Q: The target is protein-L-isoaspartate O-methyltransferase from Pseudomonadota: MNEPLFASMQQHMISDIEAHTGMCVDFIGKSTLDPRVMQVMAEIPRHEFVPVEFQDYAYADTPLPIGYNKTISQPFIVALMTDLLALNATDKVLEIGTGLGYQAAVLAKLSAKVYTVDIIEELSEQAQRRFGQLGYRNIETRISDGYFGWPEIAPFDKIIVTRCAKTHRRGKRFRG

The starting binder is a nanobody, numbered sequentially along its chain: EVQLVESGGGLVQAGGSLRLSCVASGIEVEFGLLAWYRQPPGNERDWVATIFTGSINYADSVKGRFTVSRDNAKNTLYLQMNSLEPEDTATYYCWDLLNKIWGQGTLVTVSS

Backbone model:
């Protein structure tokens, strides 16, 4: 896939998010999302945050698999949750559930500092490398059970949790 | 797995108050993207309110009368309904958007 095609697909993703927002006025109480959020959604290269086999689908308004029984969230959901956080440029933000880093990258463009935690080591390490390669300087990563947050840095101005609970303790499942 | 269980519905006179509860398991209400909906008899579900972190949004029809709150220690979302009117009669549901899970609903009947 070449870059002009990605740019076109990203423009379509923005239009899809706007259309979805307009159809959800009765859920979110507004017909448009924060323009700052929408501009960031138009700028962040989502295709860099998905596995290579899914890059052709990166800008479809759908969740995509990222391995480890996890997904990257649907673009509309990312935009909506970011809007509802009501970020200030001075905010210190905690994200629980780094994944491959897309949500954290969006948050980082709208806040002073992002701290992001994932229990899955491989996802956190990939995200950290990606943040470095893409030039983010205001994102910190940690491999940890997100239940405990990040107490050394607390309090945070905003907190977002994107993980779905499957088990409460991974080791306990094996006994089974 | 995520489960949501509503309670607190019942029969109330117009002008009265009720508080509904939505007890969650499998998620933490403090960080959930959660909503209250209601379904009047014979009608589609209508949005009532959405809560995410410190952001709470209400439908115009309930602003000033209904208040959403949380008790994180009990992992419970509340809907305080004041100044109830007969058109508030509905089955009330809580909804977890991220996990796409509805509760079973609790019936509120407001008599005139």
């Amino acid at each position: 896939m070449n870059e002009p095609l990605f740019a076109s697909m990203q423009q379509h993703m923005i239009s899809d998010i706007e259309a979805h927002t307009g159809m959800c006025v009765d859920f979110i109480g507004k017909s448009t999302l924060d323009p700052r959020v929408m501009q960031v959604m138009a700028e962040i290269p989502r295709h860099e945050f998905v596995p290579v086999e899914f890059q052709d689908y990166a800008y479809a308004d759908t969740p995509l698999p990222i391995g480890y029984n996890k997904t990257i969230s649907q673009p509309f959901i990312v935009a909506l949750m970011t809007d509802l956080l009501a970020l200030n440029a001075t905010d210190k933000v905690l994200e629980i559930g780094t994944g491959l880093g897309y949500q954290a990258a969006v948050l980082a463009k709208l806040s002073a500092k992002v701290y992001t935690v994932d229990i899955i080591e491989e996802l956190s390490e990939q995200a950290q490398r990606r943040f470095g390669q893409l030039g983010y300087r205001n994102i910190e990563t940690r491999i940890s059970d997100g239940y405990f947050g990040w107490p050394e840095i607390a309090p945070f101005d905003k907190i977002i949790v994107t993980r779905c609970a499957k088990t409460h303790r991974r080791g306990k499942r094996f006994r089974g | 797995e995520v489960q949501l269980v509503e309670s607190g519905g019942g029969l109330v006179q117009a002008g009265g108050s009720l508080r509904l509860s939505c007890v969650a398991s499998g998620i933490e209400v403090e960080f959930g993207l959660l909503a209250w909906y209601r379904q009047p008899p014979g009608n589609e579900r209508d949005w009532v309110a959405t809560i995410f972190t410190g952001s709470i949004n209400y439908a115009d029809s309930v602003k000033g009368r209904f208040t959403v709150s949380r008790d994180n220690a009990k992992n419970t979302l509340y809907l305080q309904m004041n100044s109830l009117e007969p058109e508030d009669t509905a089955t009330y549901y809580c909804w977890d958007l991220l996990n796409k899970i509805w509760g079973q609903g609790t019936l509120v009947t407001v008599s005139s």

Where do they meet?

A: All structures and binding outcomes here are computed predictions, with nothing measured in an experiment. The site is largely hydrophobic. A target loop presents Phe27 to the binder's Tyr37, Trp47 and Leu97, and the Phe27 backbone forms hydrogen bonds with binder Trp47 and Thr50. Binder Phe52, Thr53 and Leu98 cover a target helix bearing Met81, Leu84 and Leu85, while binder Phe31 rests on a target strand at Ile159 and Val161.

Q: With that design as the template, what comes of Asn57Lys in CDR2?

A: The predicted effect is negative, so the template stays. Asn57 grazes target Ile28 and Leu84, and lysine keeps only the faint contact with Ile28. A charged side chain may be a poor match for these nonpolar neighbours.

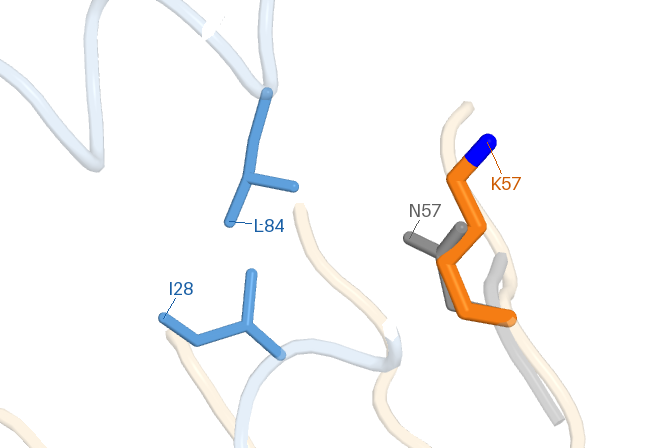
Asn57Lys is shown with the old side chain in gray, the new one in orange, and target Ile28 and Leu84 in blue. Dashes in these pictures mark polar contacts in a single prediction; the text follows the consensus of the predictions, so the two can differ.

Q: What about Phe52Ile, also in CDR2?

A: It scores far below the template and is dropped. Phe52 lies against target Met81, Leu84, Leu85 and Ile160, spanning helix and strand. With isoleucine, the binder cannot be placed reliably. A shorter, branched side chain probably cannot cover what the flat ring does.

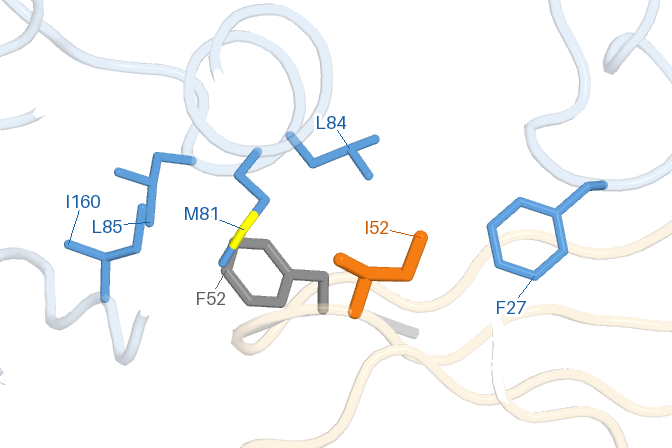
Phe52Ile is shown with target Phe27, Met81, Leu84, Leu85 and Ile160.

Q: How does Leu97Phe in CDR3 fare?

A: This variant is predicted to bind better and becomes the template. Leucine contacts target Phe27; phenylalanine keeps that contact and also reaches target Ile77. Binder Leu33 and Ala35 now settle against Phe27 too, which suggests that the larger ring helps complete a hydrophobic pocket around it.

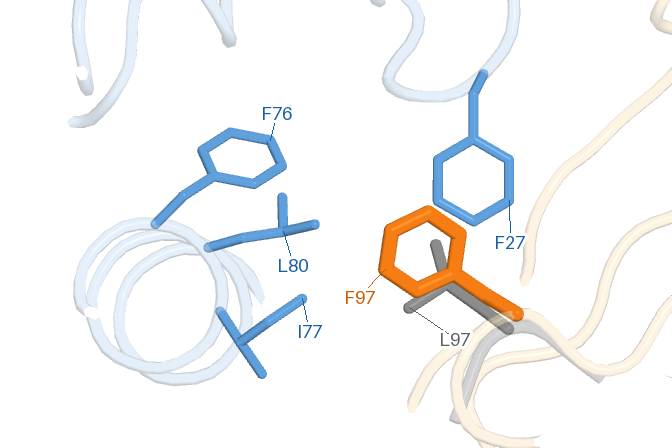
Leu97Phe is shown with target Phe27, Phe76, Ile77 and Leu80.

Q: And Leu98Gly, next door?

A: That change is computed to be strongly unfavorable, and leucine stays. Leu98 leans on target Met81, whereas the glycine variant has no dependable bound arrangement. Removing the side chain takes away nonpolar surface and may also loosen CDR3.

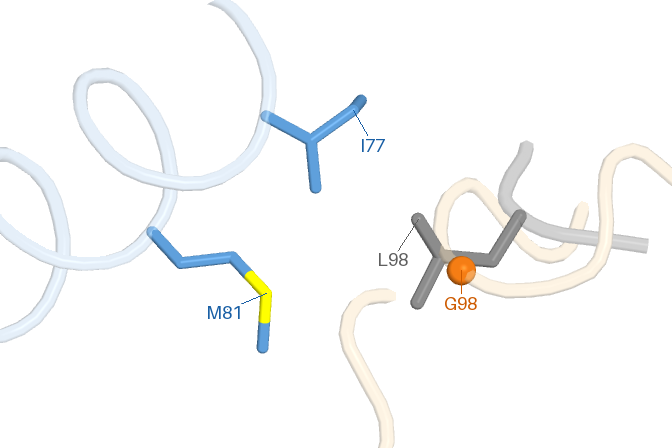
Leu98Gly is shown with target Ile77 and Met81.

Q: What does Trp95Thr do, earlier in CDR3?

A: It gives a poorer predicted binder and is set aside. Trp95 only brushes target Phe27, but threonine makes no lasting contact with the target at all. The bulky indole may help wall in Phe27 or support the binder's own loop.

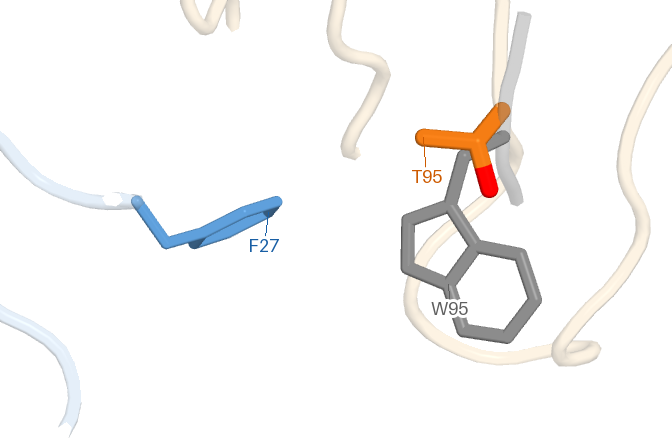
Trp95Thr is shown with target Phe27.

Q: Back at binder position 98, how does Leu98Ile compare?

A: It is predicted to bind much worse, so the template is unchanged. Leucine's contact with target Met81 gives way to a complex too uncertain to interpret. The two side chains are isomers, so shape is the likely issue: isoleucine branches closer to the backbone.

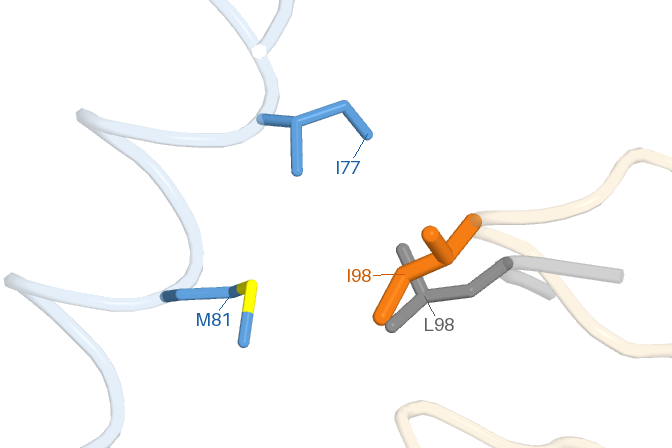
Leu98Ile is shown with target Ile77 and Met81.

Q: And Phe52Val in CDR2?

A: The predicted effect is strongly negative, and phenylalanine remains. In this template its ring covers target Met81, Leu84 and Leu85; with valine, no convincing placement emerges. Together with the isoleucine result here, this suggests that hydrophobicity needs to come with enough size or a flat face.

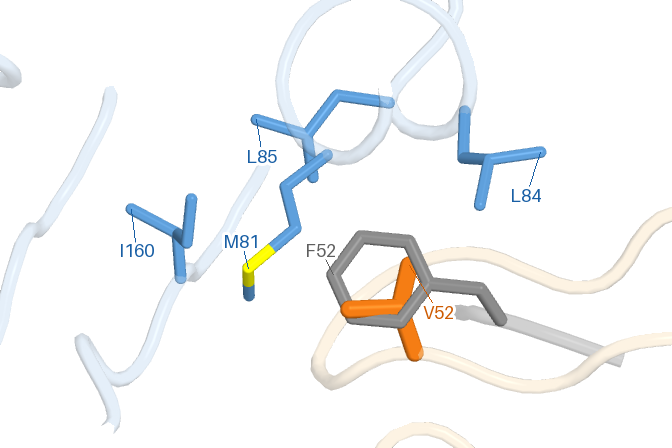
Phe52Val is shown with target Met81, Leu84, Leu85 and Ile160.

Q: What happens with Leu98Trp in CDR3?

A: It scores below the template and is not kept. Tryptophan retains leucine's contact with target Met81 and adds target Ile77 and Arg163, so the contacts alone do not explain the decline. It costs less than glycine or isoleucine, perhaps because this position suits nonpolar bulk that branches away from the backbone, ideally at leucine's size.

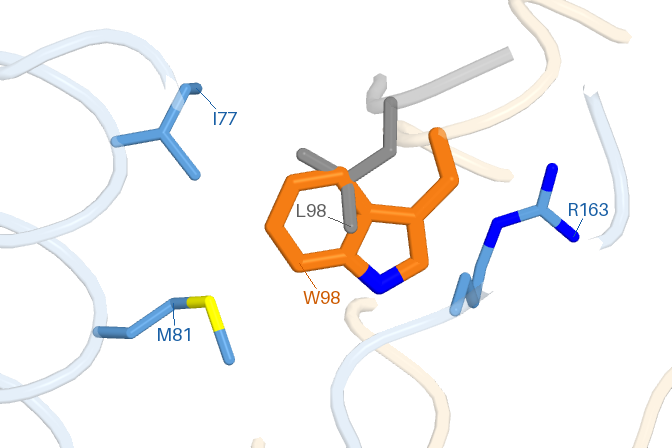
Leu98Trp is shown with target Ile77, Met81 and Arg163.

Q: The next step is Asn99Asp, also in CDR3. What is the result?

A: It is computed to be favorable and joins Leu97Phe in the template. Asn99 has no consistent partner on the target, while aspartate forms a salt bridge with target Arg163. The side chain hardly changes in size, so the new negative charge probably accounts for the gain.

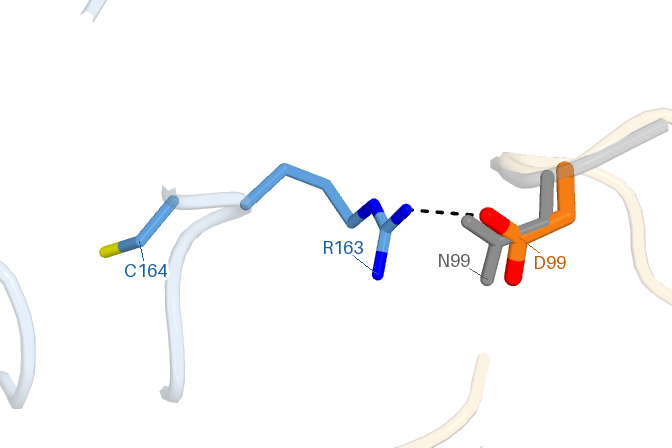
Asn99Asp is shown with target Arg163 and Cys164.

Q: Turning to CDR1, what about Ile27Asp?

A: This is a far poorer predicted binder, and it is discarded. Binder Ile27 makes no persistent target contact, yet aspartate leaves the binding arrangement uncertain. No lost contact at this position explains that; isoleucine may support the shape of CDR1 in a way a charged residue cannot.

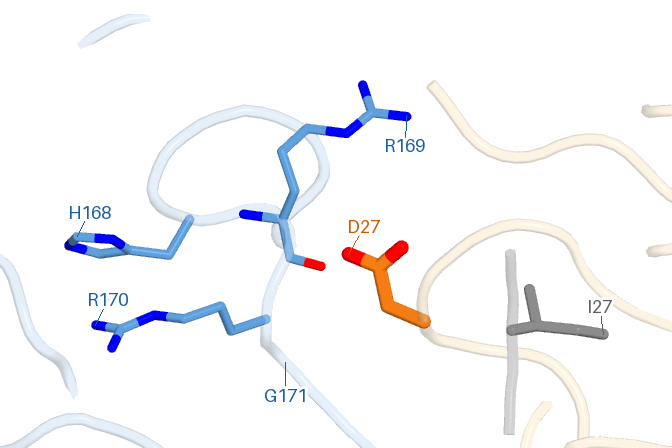
Ile27Asp is shown with target His168, Arg169, Arg170 and Gly171.

Q: How does Leu33Ile, in the same loop, turn out?

A: It scores far below the template, which keeps leucine. Isoleucine still meets target Phe27 and adds target Met81, but binder Ser55 loses its contact with target Leu84. The altered branching may shift how neighbouring CDR2 sits on the helix.

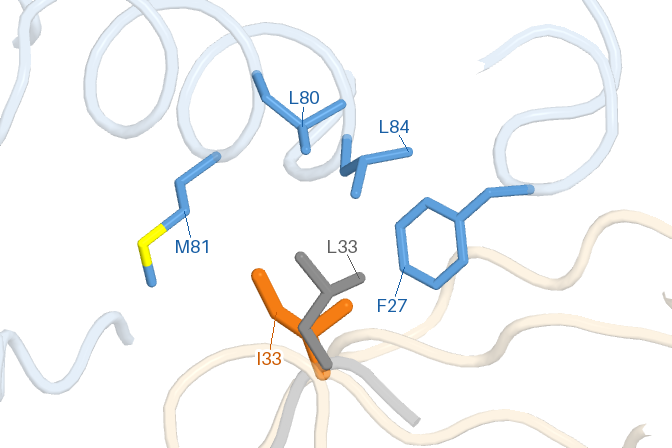
Leu33Ile is shown with target Phe27, Leu80, Met81 and Leu84.

Q: And Phe31Met, still in CDR1?

A: The change has a large negative predicted effect and is left out. Phe31 contacts target Ile159, Val161 and Arg173; methionine keeps the first two and trades Arg173 for target Phe174. Elsewhere, binder Ser55 and Asn57 lose their packing against target Leu84 and Ile28, respectively, and binder Asp99 loses its salt bridge. The rigid ring may therefore help orient the whole binder.

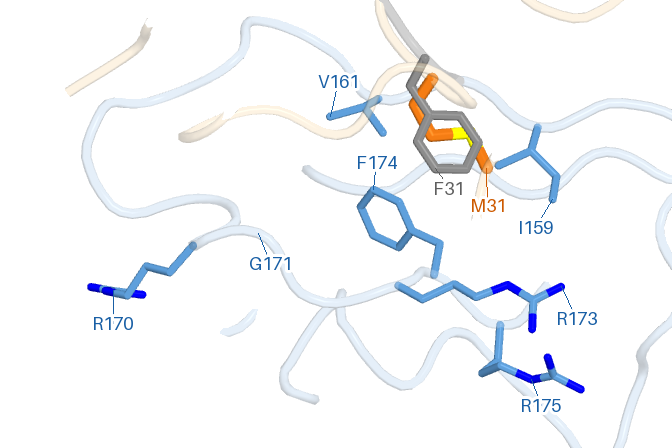
Phe31Met is shown with target residues including Ile159, Val161, Arg173 and Phe174.

Q: What does Phe97Asp do in CDR3?

A: It is computed to be highly unfavorable, so Phe97 stays. The ring sits against target Phe27 and Ile77, and the aspartate variant finds no trustworthy position on the target. Burying a charge among those nonpolar side chains would probably be costly.

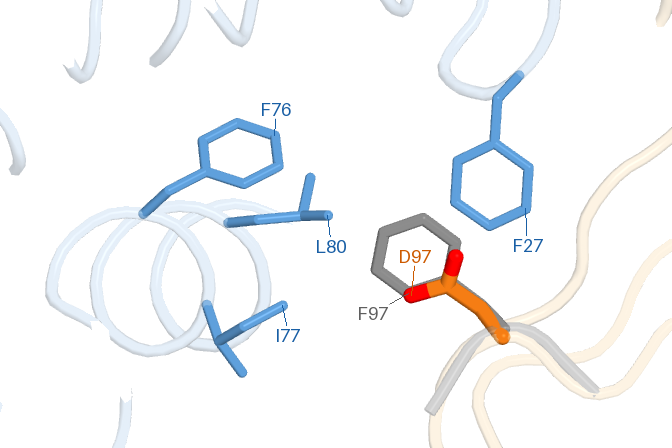
Phe97Asp is shown laid onto the earlier design's pose, with target Phe27, Phe76, Ile77 and Leu80.

Q: How about Glu30Met in CDR1?

A: The variant is predicted to bind worse, and glutamate is retained. Neither side chain stays in touch with the target, so the contacts leave this result unexplained.

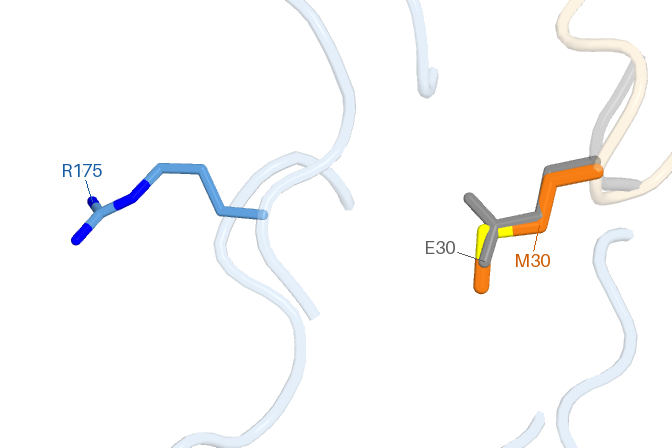
Glu30Met is shown with target Arg175.

Q: And Phe31Arg, beside it?

A: This step scores far below the template and is not adopted. Where phenylalanine rests on target Ile159, Val161 and Arg173, arginine yields no reliable complex. Its positive charge probably suits neither the nonpolar strand nor the nearby target arginine.

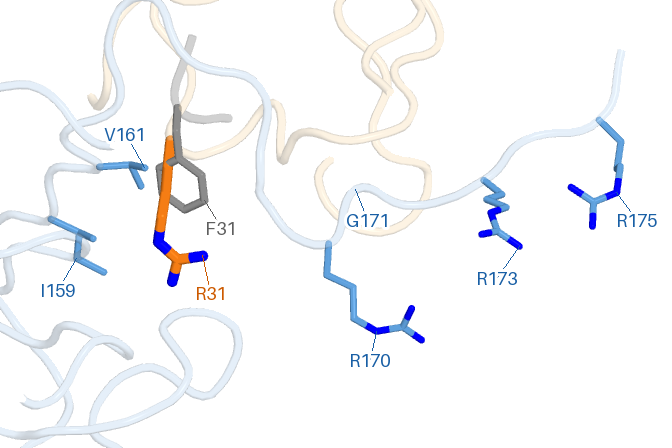
Phe31Arg is shown with target residues including Ile159, Val161, Arg170 and Arg173.

Q: Which design is best overall?

A: Leu97Phe/Asn99Asp, which is predicted to bind far better than the starting nanobody, with moderate confidence in the modelled interface. Its sequence is: EVQLVESGGGLVQAGGSLRLSCVASGIEVEFGLLAWYRQPPGNERDWVATIFTGSINYADSVKGRFTVSRDNAKNTLYLQMNSLEPEDTATYYCWDFLDKIWGQGTLVTVSS

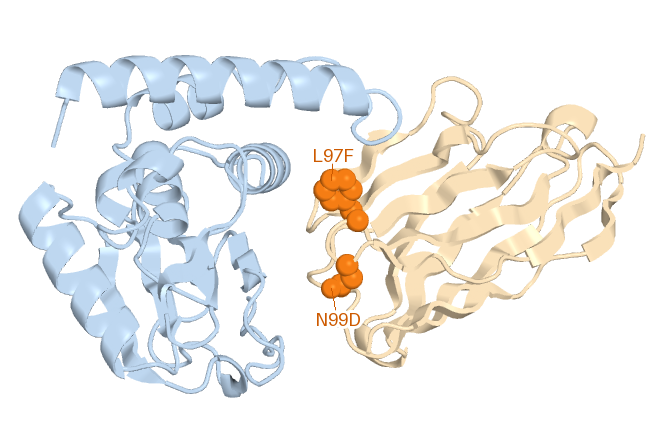
The whole final complex is shown with the target in pale blue, the binder in pale orange, and the Leu97Phe/Asn99Asp side chains as orange spheres.

Q: What does this target want from a binder?

A: The predictions favor a closely fitted hydrophobic surface with one well-placed negative charge. Target Phe27 is enclosed by binder Leu33, Ala35, Tyr37, Trp47, Trp95 and Phe97, with Trp47 and Thr50 hydrogen-bonding to its backbone. Among the residues compared, phenylalanine is preferred at binder position 97, where it reaches target Ile77, at 52 against the helix, and at 31 against the strand. Leucine suits binder positions 33 and 98, and aspartate at 99 pairs with target Arg163.

The predictions disfavor replacing the binder's rings at 31, 52, 95 or 97 with smaller side chains, introducing charge at 27, 31, 57 or 97, and using glycine or tryptophan at 98. Even exchanging leucine for isoleucine is costly at 33 and 98, and binder Ile27 and Glu30 are better retained despite having no regular partner on the target.